User: How does this 84-residue minibinder sit on its target, a PqqD family protein from Microbacterium esteraromaticum?

Target: MSDTLHPHPLCGVFDDGAELYVARLPDGPILALDEVSALIWRSAAYGSRADVVARVVEATGEAPEAVRPYIDAFLDDLVSRGLLVVTPGV

Starting design: MKKLANNLDNLPEAMKIKEVNLSVKSLSKLIAKVKEIIAELEEALKKEGSEETKQAKQQQEEMLEFLEKKLEEQKRKERKEKNQ

Folding the sequences together gives this model.
């Protein structure tokens, strides 16, 4: 299954070249994304869950099934916070 | 380029979302970046007034307002701590 993801229109993304931050505008908290979480965000912003898993596997050297539950939980958390939107696969 | 750690025991912490209070310096740096992007979008609008470019500029302006509010809040906090 290959749902696609994109930033919520009210999600502010702040990238100063060294750090990545996101916030639900206008009043949400500023959230810091580092290393793995930043990779997940960037992969999800223009891809599918499968793309995210592939990028994390490449970066960590772990098996897909070992990382998939953590990636799914993280992505679901971002959706629940109103930072990502899921577009069901066609 | 630094490779990510290959350690499943660290994955839950590495994938943790962390709320932060950014310093005045960090907020000022982000504000400067957003202002640069707004200026680029304004230049693009002079050449082509696409709806996509207008919406991108509007989002950056909302982000700027958000950061400037946070900056003022943080400036007050840092002045209080300095004066104690």

Advisor: Structures and binding effects here are all computed, not measured. Binder Met15 and Ile17 rest against the target's helices, Lys18 and Val20 form backbone hydrogen bonds with a target strand, and the binder's third helix covers target Phe14 and Leu25.

User: The first step is L4W, K18Q and L27G. Leu4 touches target Glu35, Val36 and Ala59, Lys18 salt-bridges target Asp34, and Leu27 grazes target Ile30. Gain, loss or neutral?

Advisor: Neutral, as predicted, so the start remains the working design. Trp4 keeps the same neighbours. Gln18 loses the salt bridge but retains the backbone bond, which may matter more.

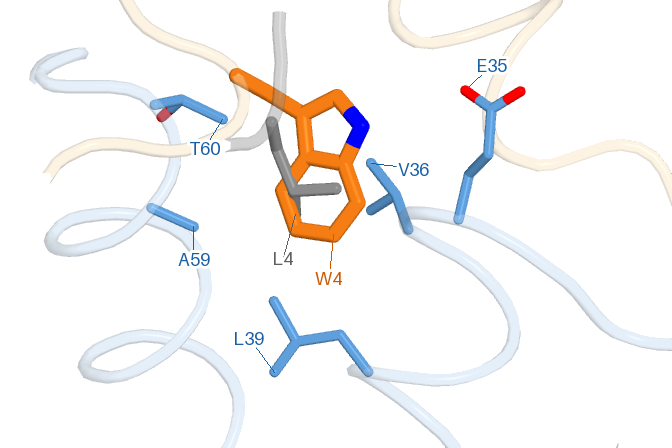
L4W, old side chain gray and new orange, with target Glu35, Val36 and Ala59 in blue. Dashes in these pictures mark polar contacts in a single prediction; the discussion ignores those that don't recur across predictions.

User: In helix 3, binder Glu62 grazes target Leu25. Is the E62T version a better binder?

Advisor: No, they're predicted to be on par. Threonine settles against Leu25 without evident benefit.

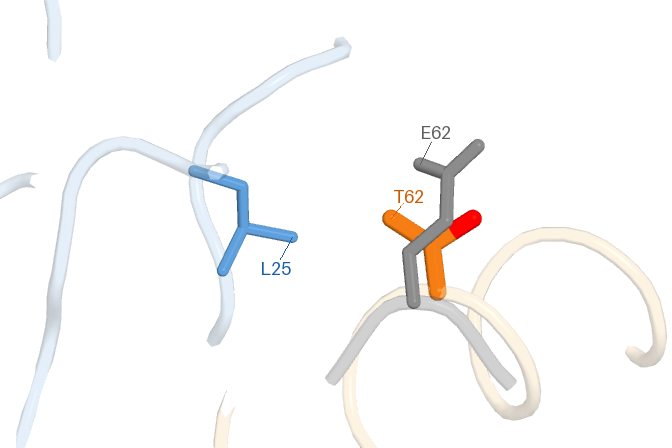
E62T beside target Leu25.

User: Met63 touches target Gly12 and Phe14; Phe66 covers target Phe14, Ala23, Leu25, Pro26 and Ile30. After M63P and F66I, does the binder attach better?

Advisor: No, predicted attachment is far poorer, with no reliable placement. Proline may disrupt helix 3, though neither swap is isolated.

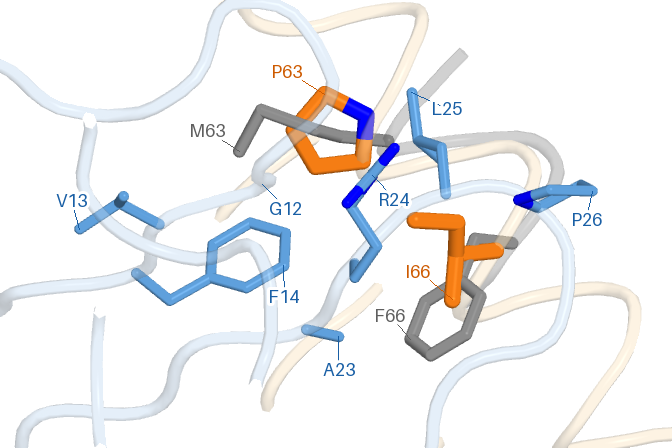
F66I and M63P near target Gly12, Phe14 and Leu25.

User: Loop residue Lys16 has no lasting target contact. Is K16G beneficial, detrimental or neutral?

Advisor: Neutral in the model. Gly16 gains a backbone bond to target Asp34, perhaps offset by Met15 leaving target Val36 and Ile40.

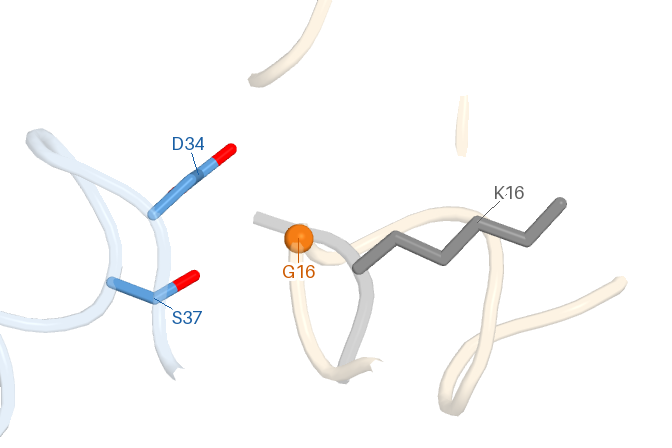
K16G near target Asp34 and Ser37.

User: Next come L8K, I17M and F66I. Leu8 touches target Glu62 and Ala66; Ile17, target Leu31, Phe74, Asp77, Leu78 and Arg81; Phe66, the target's Leu25 patch. Gain, loss or neutral?

Advisor: A predicted loss. Lys8 only skims target Glu62, Met17 trades target Leu31 and Asp77 for Leu33, and Ile66 keeps just target Ala23 and Leu25. Thinner hydrophobic packing is a possible cause.

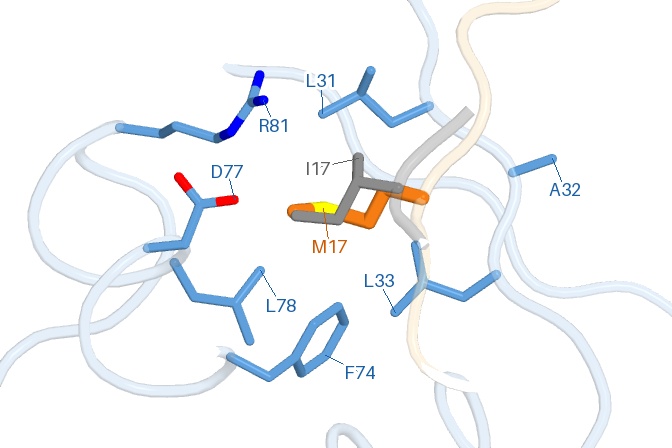
I17M among target Leu31, Phe74 and Leu78.

User: Val20 lies against target Tyr21, Ile30 and Ala32, while Gln59 hydrogen-bonds to the target backbone at Pro9 and Cys11. Do V20L and Q59I make a better binder?

Advisor: No, a far poorer one is predicted. Leu20 keeps its backbone bond to Ile30 but loses the packing there, and isoleucine's side chain cannot replace glutamine's hydrogen bonds. Either could hurt.

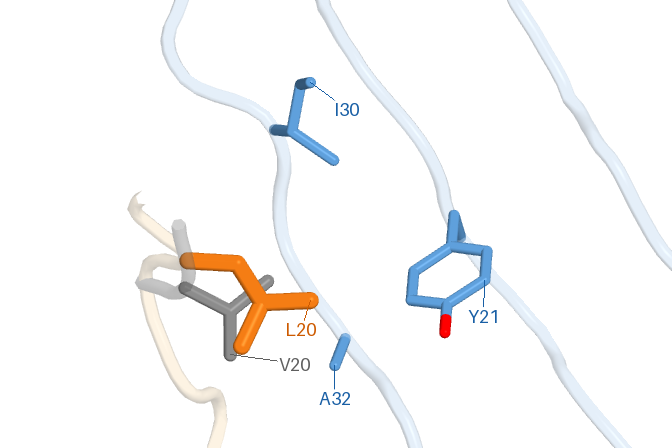
V20L with target Tyr21, Ile30 and Ala32.

User: Does E62N, replacing the glutamate that skims target Leu25, improve attachment?

Advisor: No, it's modelled about as before. Asparagine also makes only marginal contact.

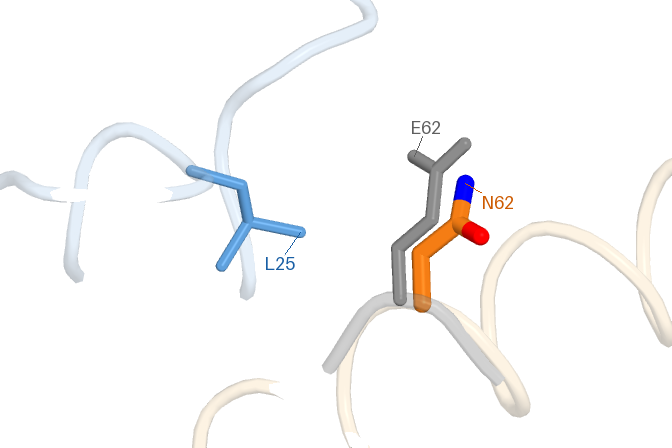
E62N beside target Leu25.

User: Ala14, in helix 1, touches target Val36. Is A14W beneficial, detrimental or neutral?

Advisor: Computed as neutral. Tryptophan covers target Val36 and Ile40 while binder Met15 loses both, so the bulk seems merely to redistribute packing.

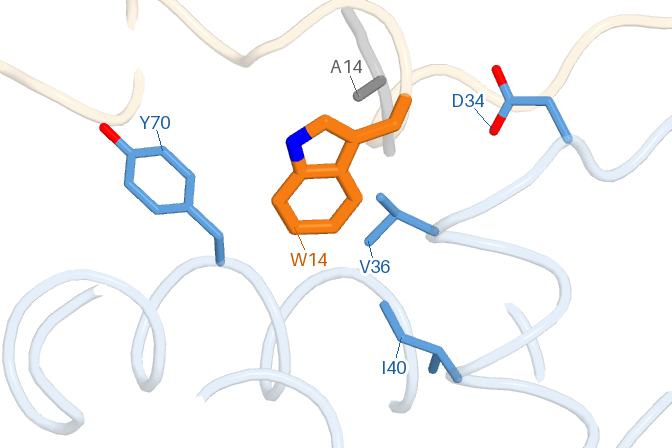
A14W near target Val36 and Ile40.

User: Leu30, in helix 2, meets target Phe14, Asp16 and Tyr21. Label L30S gain, loss or neutral.

Advisor: Neutral, by prediction. Serine keeps Phe14 and hydrogen-bonds to target Asp15's backbone, possibly compensating for its smaller surface.

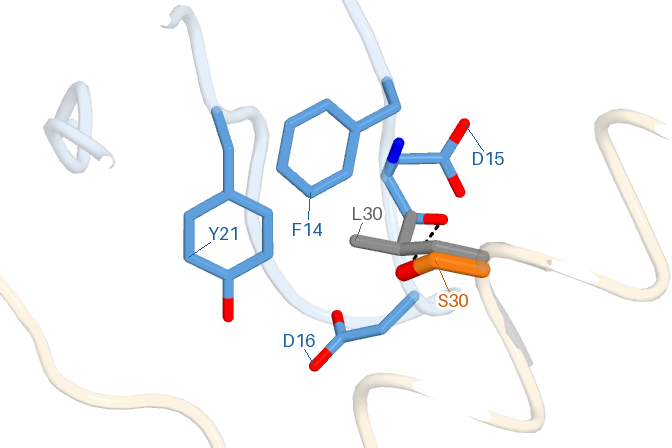
L30S with target Phe14, Asp15, Asp16 and Tyr21.

User: Ala5 brushes target Thr60, and Phe66 spans target Phe14, Leu25 and their neighbours. Is the version with A5R and F66G a better binder?

Advisor: No, it's predicted to be far poorer, without a dependable pose. Glycine removes the side chain and can loosen helices, a plausible cause, although Arg5 may contribute.

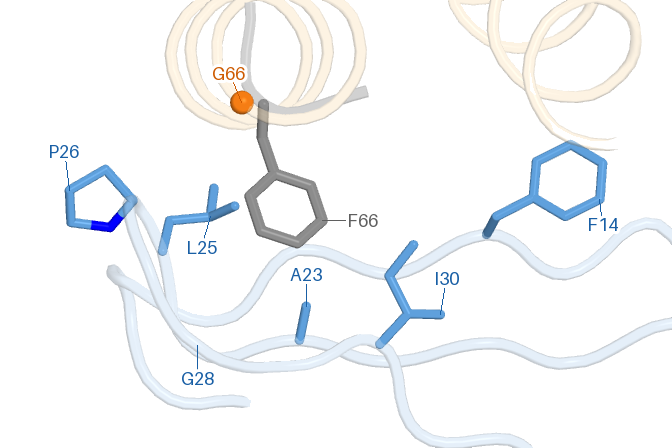
F66G near target Phe14, Ala23 and Leu25.

User: Met15 nestles among target Val36, Ile40, Tyr70, Ile71 and Phe74; binder Arg79 has no stable partner. Is attachment better after M15I and R79A?

Advisor: No, it's expected to stay about the same. Ile15 retains Val36, Ile40 and Phe74, apparently enough hydrophobic contact, and Ala79 stays uninvolved.

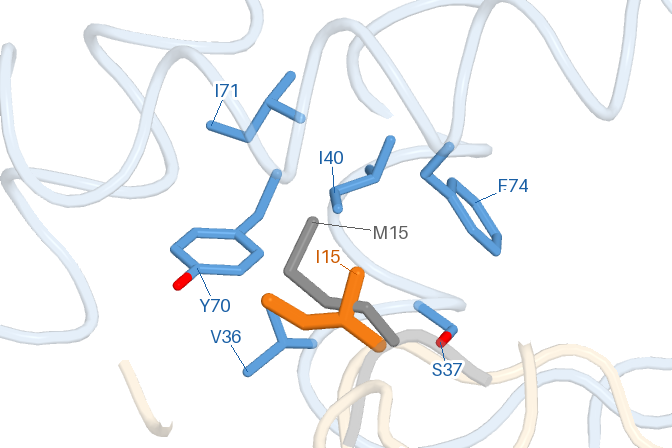
M15I among target Val36, Ile40 and Phe74.

User: This step combines L22F, K33L and L67V. Leu22 touches target Tyr21 and Ile30, Lys33 brushes target Asp15, and Leu67 meets target Phe14. Beneficial, detrimental or neutral?

Advisor: Strongly detrimental in the prediction. No trustworthy pose emerges, so contacts cannot explain why.

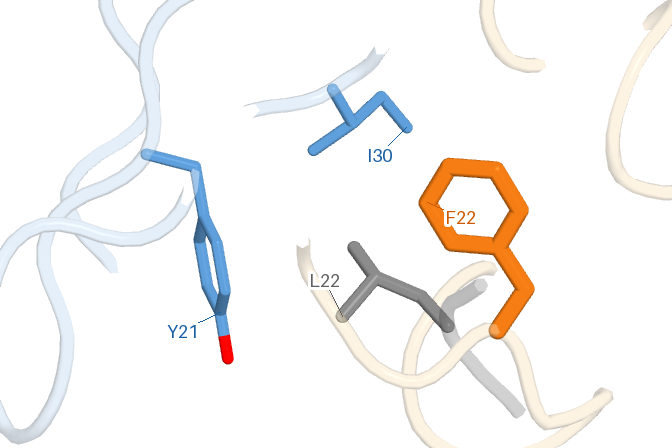
L22F laid onto the earlier design's pose, beside target Tyr21 and Ile30.

User: What about I17N and K33Y? Ile17 sits by target Leu31, Phe74 and Leu78, and Lys33 at the edge of target Asp15. Gain, loss or neutral?

Advisor: A large predicted loss. The binder shifts, Asn17 has no lasting contact, and Tyr33 only brushes Asp15. A polar amide probably suits that hydrophobic patch poorly, though the swaps aren't separated.

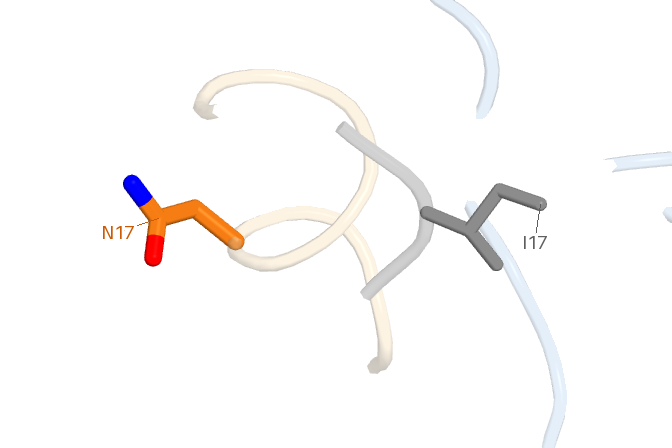
I17N, with the old binder laid onto the new pose and no target residue near enough to draw.

User: Leu11 touches target Val67 and Tyr70; binder Val20 and Leu22 share target Tyr21 and Ile30. Do L11N, V20I and L22Y give a better binder?

Advisor: No, a much poorer one in the model, so the working design is still the start. The pose moves and Asn11 disengages; Ile20 keeps its partners, while Tyr22 loses Tyr21 but hydrogen-bonds to Ile30's backbone. Lost leucine packing may be responsible.

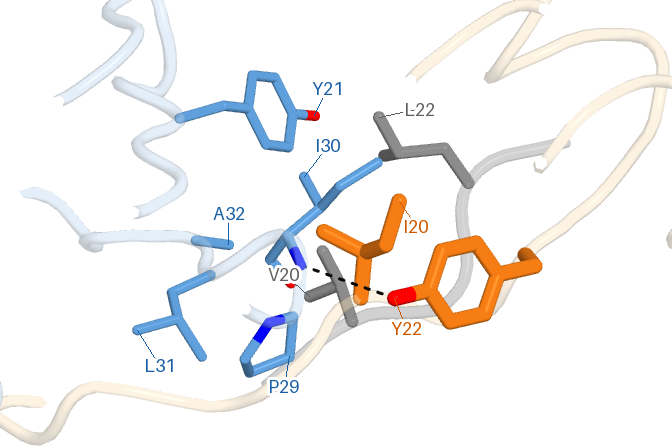
V20I and L22Y near target Tyr21, Ile30 and Ala32.

User: Met15 occupies the pocket between target Val36 and Tyr70, and binder Glu62 skims target Leu25. After M15F and E62N, does the binder attach better?

Advisor: Yes, it's predicted to attach better, and this becomes the working design. Phe15 touches target Val36, Ile40, Tyr70 and Ile71, trading Phe74 for Val67. Binder Glu19 gains a salt bridge to target Arg81. Since E62N alone is neutral, the ring's fuller fit is the likelier cause.

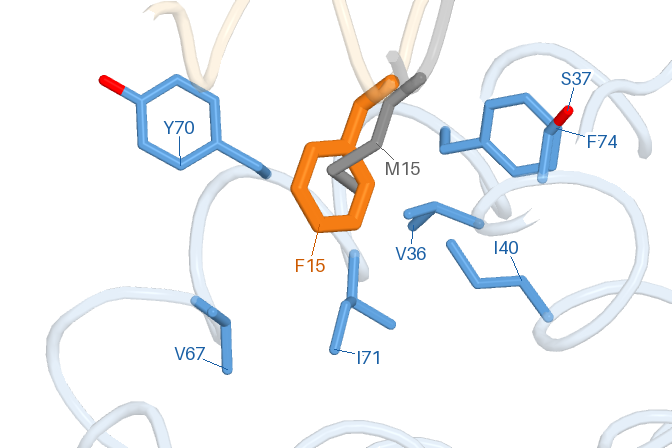
M15F among target Val36, Ile40, Val67 and Tyr70.

User: Now K3Y, E19V and Q60N. Binder Glu19 touches target Pro29 and Leu31 besides that bridge; binder Lys3 and Gln60 lack steady partners. Beneficial, detrimental or neutral?

Advisor: Beneficial, as computed, and all three join the working design. Val19 loses the bridge but keeps Pro29 and Leu31, nonpolar neighbours that may suit it. Tyr3 grazes target Ala59, and Asn60 target Val13 and Phe14. Binder Lys33 and Val34 also reach Phe14. No single swap can take the credit.

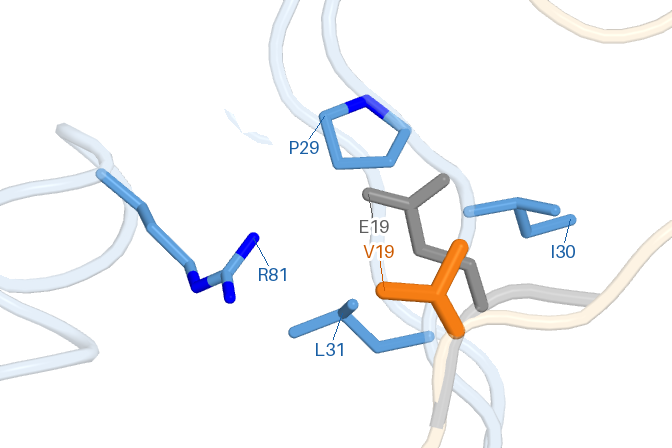
E19V near target Pro29, Leu31 and Arg81.

User: Phe66 now touches target Ala23, Leu25, Gly28 and Ile30. Is F66I alone a gain, loss or neutral?

Advisor: A predicted gain, and it is kept. Ile66 lies against target Ala23, Arg24 and Leu25, while binder Lys70 hydrogen-bonds to the target backbone at Asp27 and Gly28. The smaller side chain may let helix 3 settle closer. The earlier losses involving F66I could reflect its companion swaps or the different surrounding sequence.

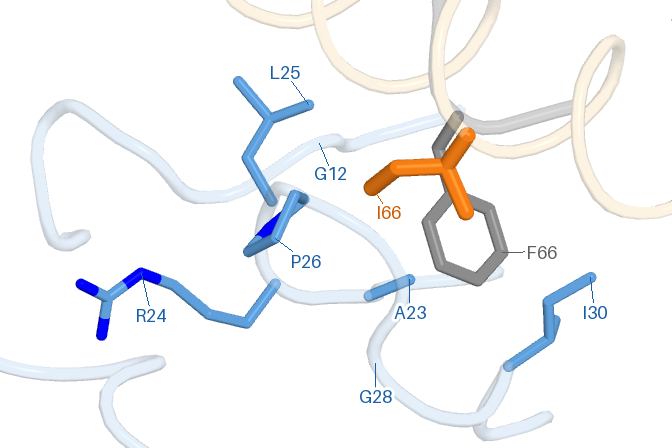
F66I beside target Ala23, Arg24 and Leu25.

User: Which design comes out best, and what does this target want?

Advisor: The best carries K3Y, M15F, E19V, Q60N, E62N and F66I. It is predicted to bind far better than the start, with a confidently modelled interface.

Final design: MKYLANNLDNLPEAFKIKVVNLSVKSLSKLIAKVKEIIAELEEALKKEGSEETKQAKQQNENMLEILEKKLEEQKRKERKEKNQ

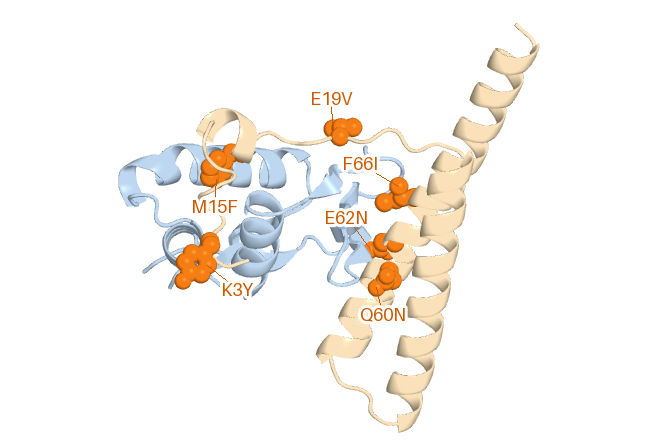
The final complex, target pale blue and binder pale orange, with side chains changed from the start as orange spheres.

The predictions favor hydrophobic binder residues against the target's helices: leucine at 11, phenylalanine at 15 and isoleucine at 17. Along the target strand, they favor backbone pairing through binder positions 18 and 20, with valines at 19 and 20. In helix 3, they favor Met63 and the compact Ile66 for packing, flanked by Gln59, Asn62, Lys69 and Lys70, which hydrogen-bond to the target backbone.

Extra bulk at binder positions 4 and 14 brings no evident benefit. The changes to avoid are asparagine at 11 or 17, proline at 63, glycine at 66, V20L with Q59I, and aromatics at 22, although each warning rests on swaps made in combination.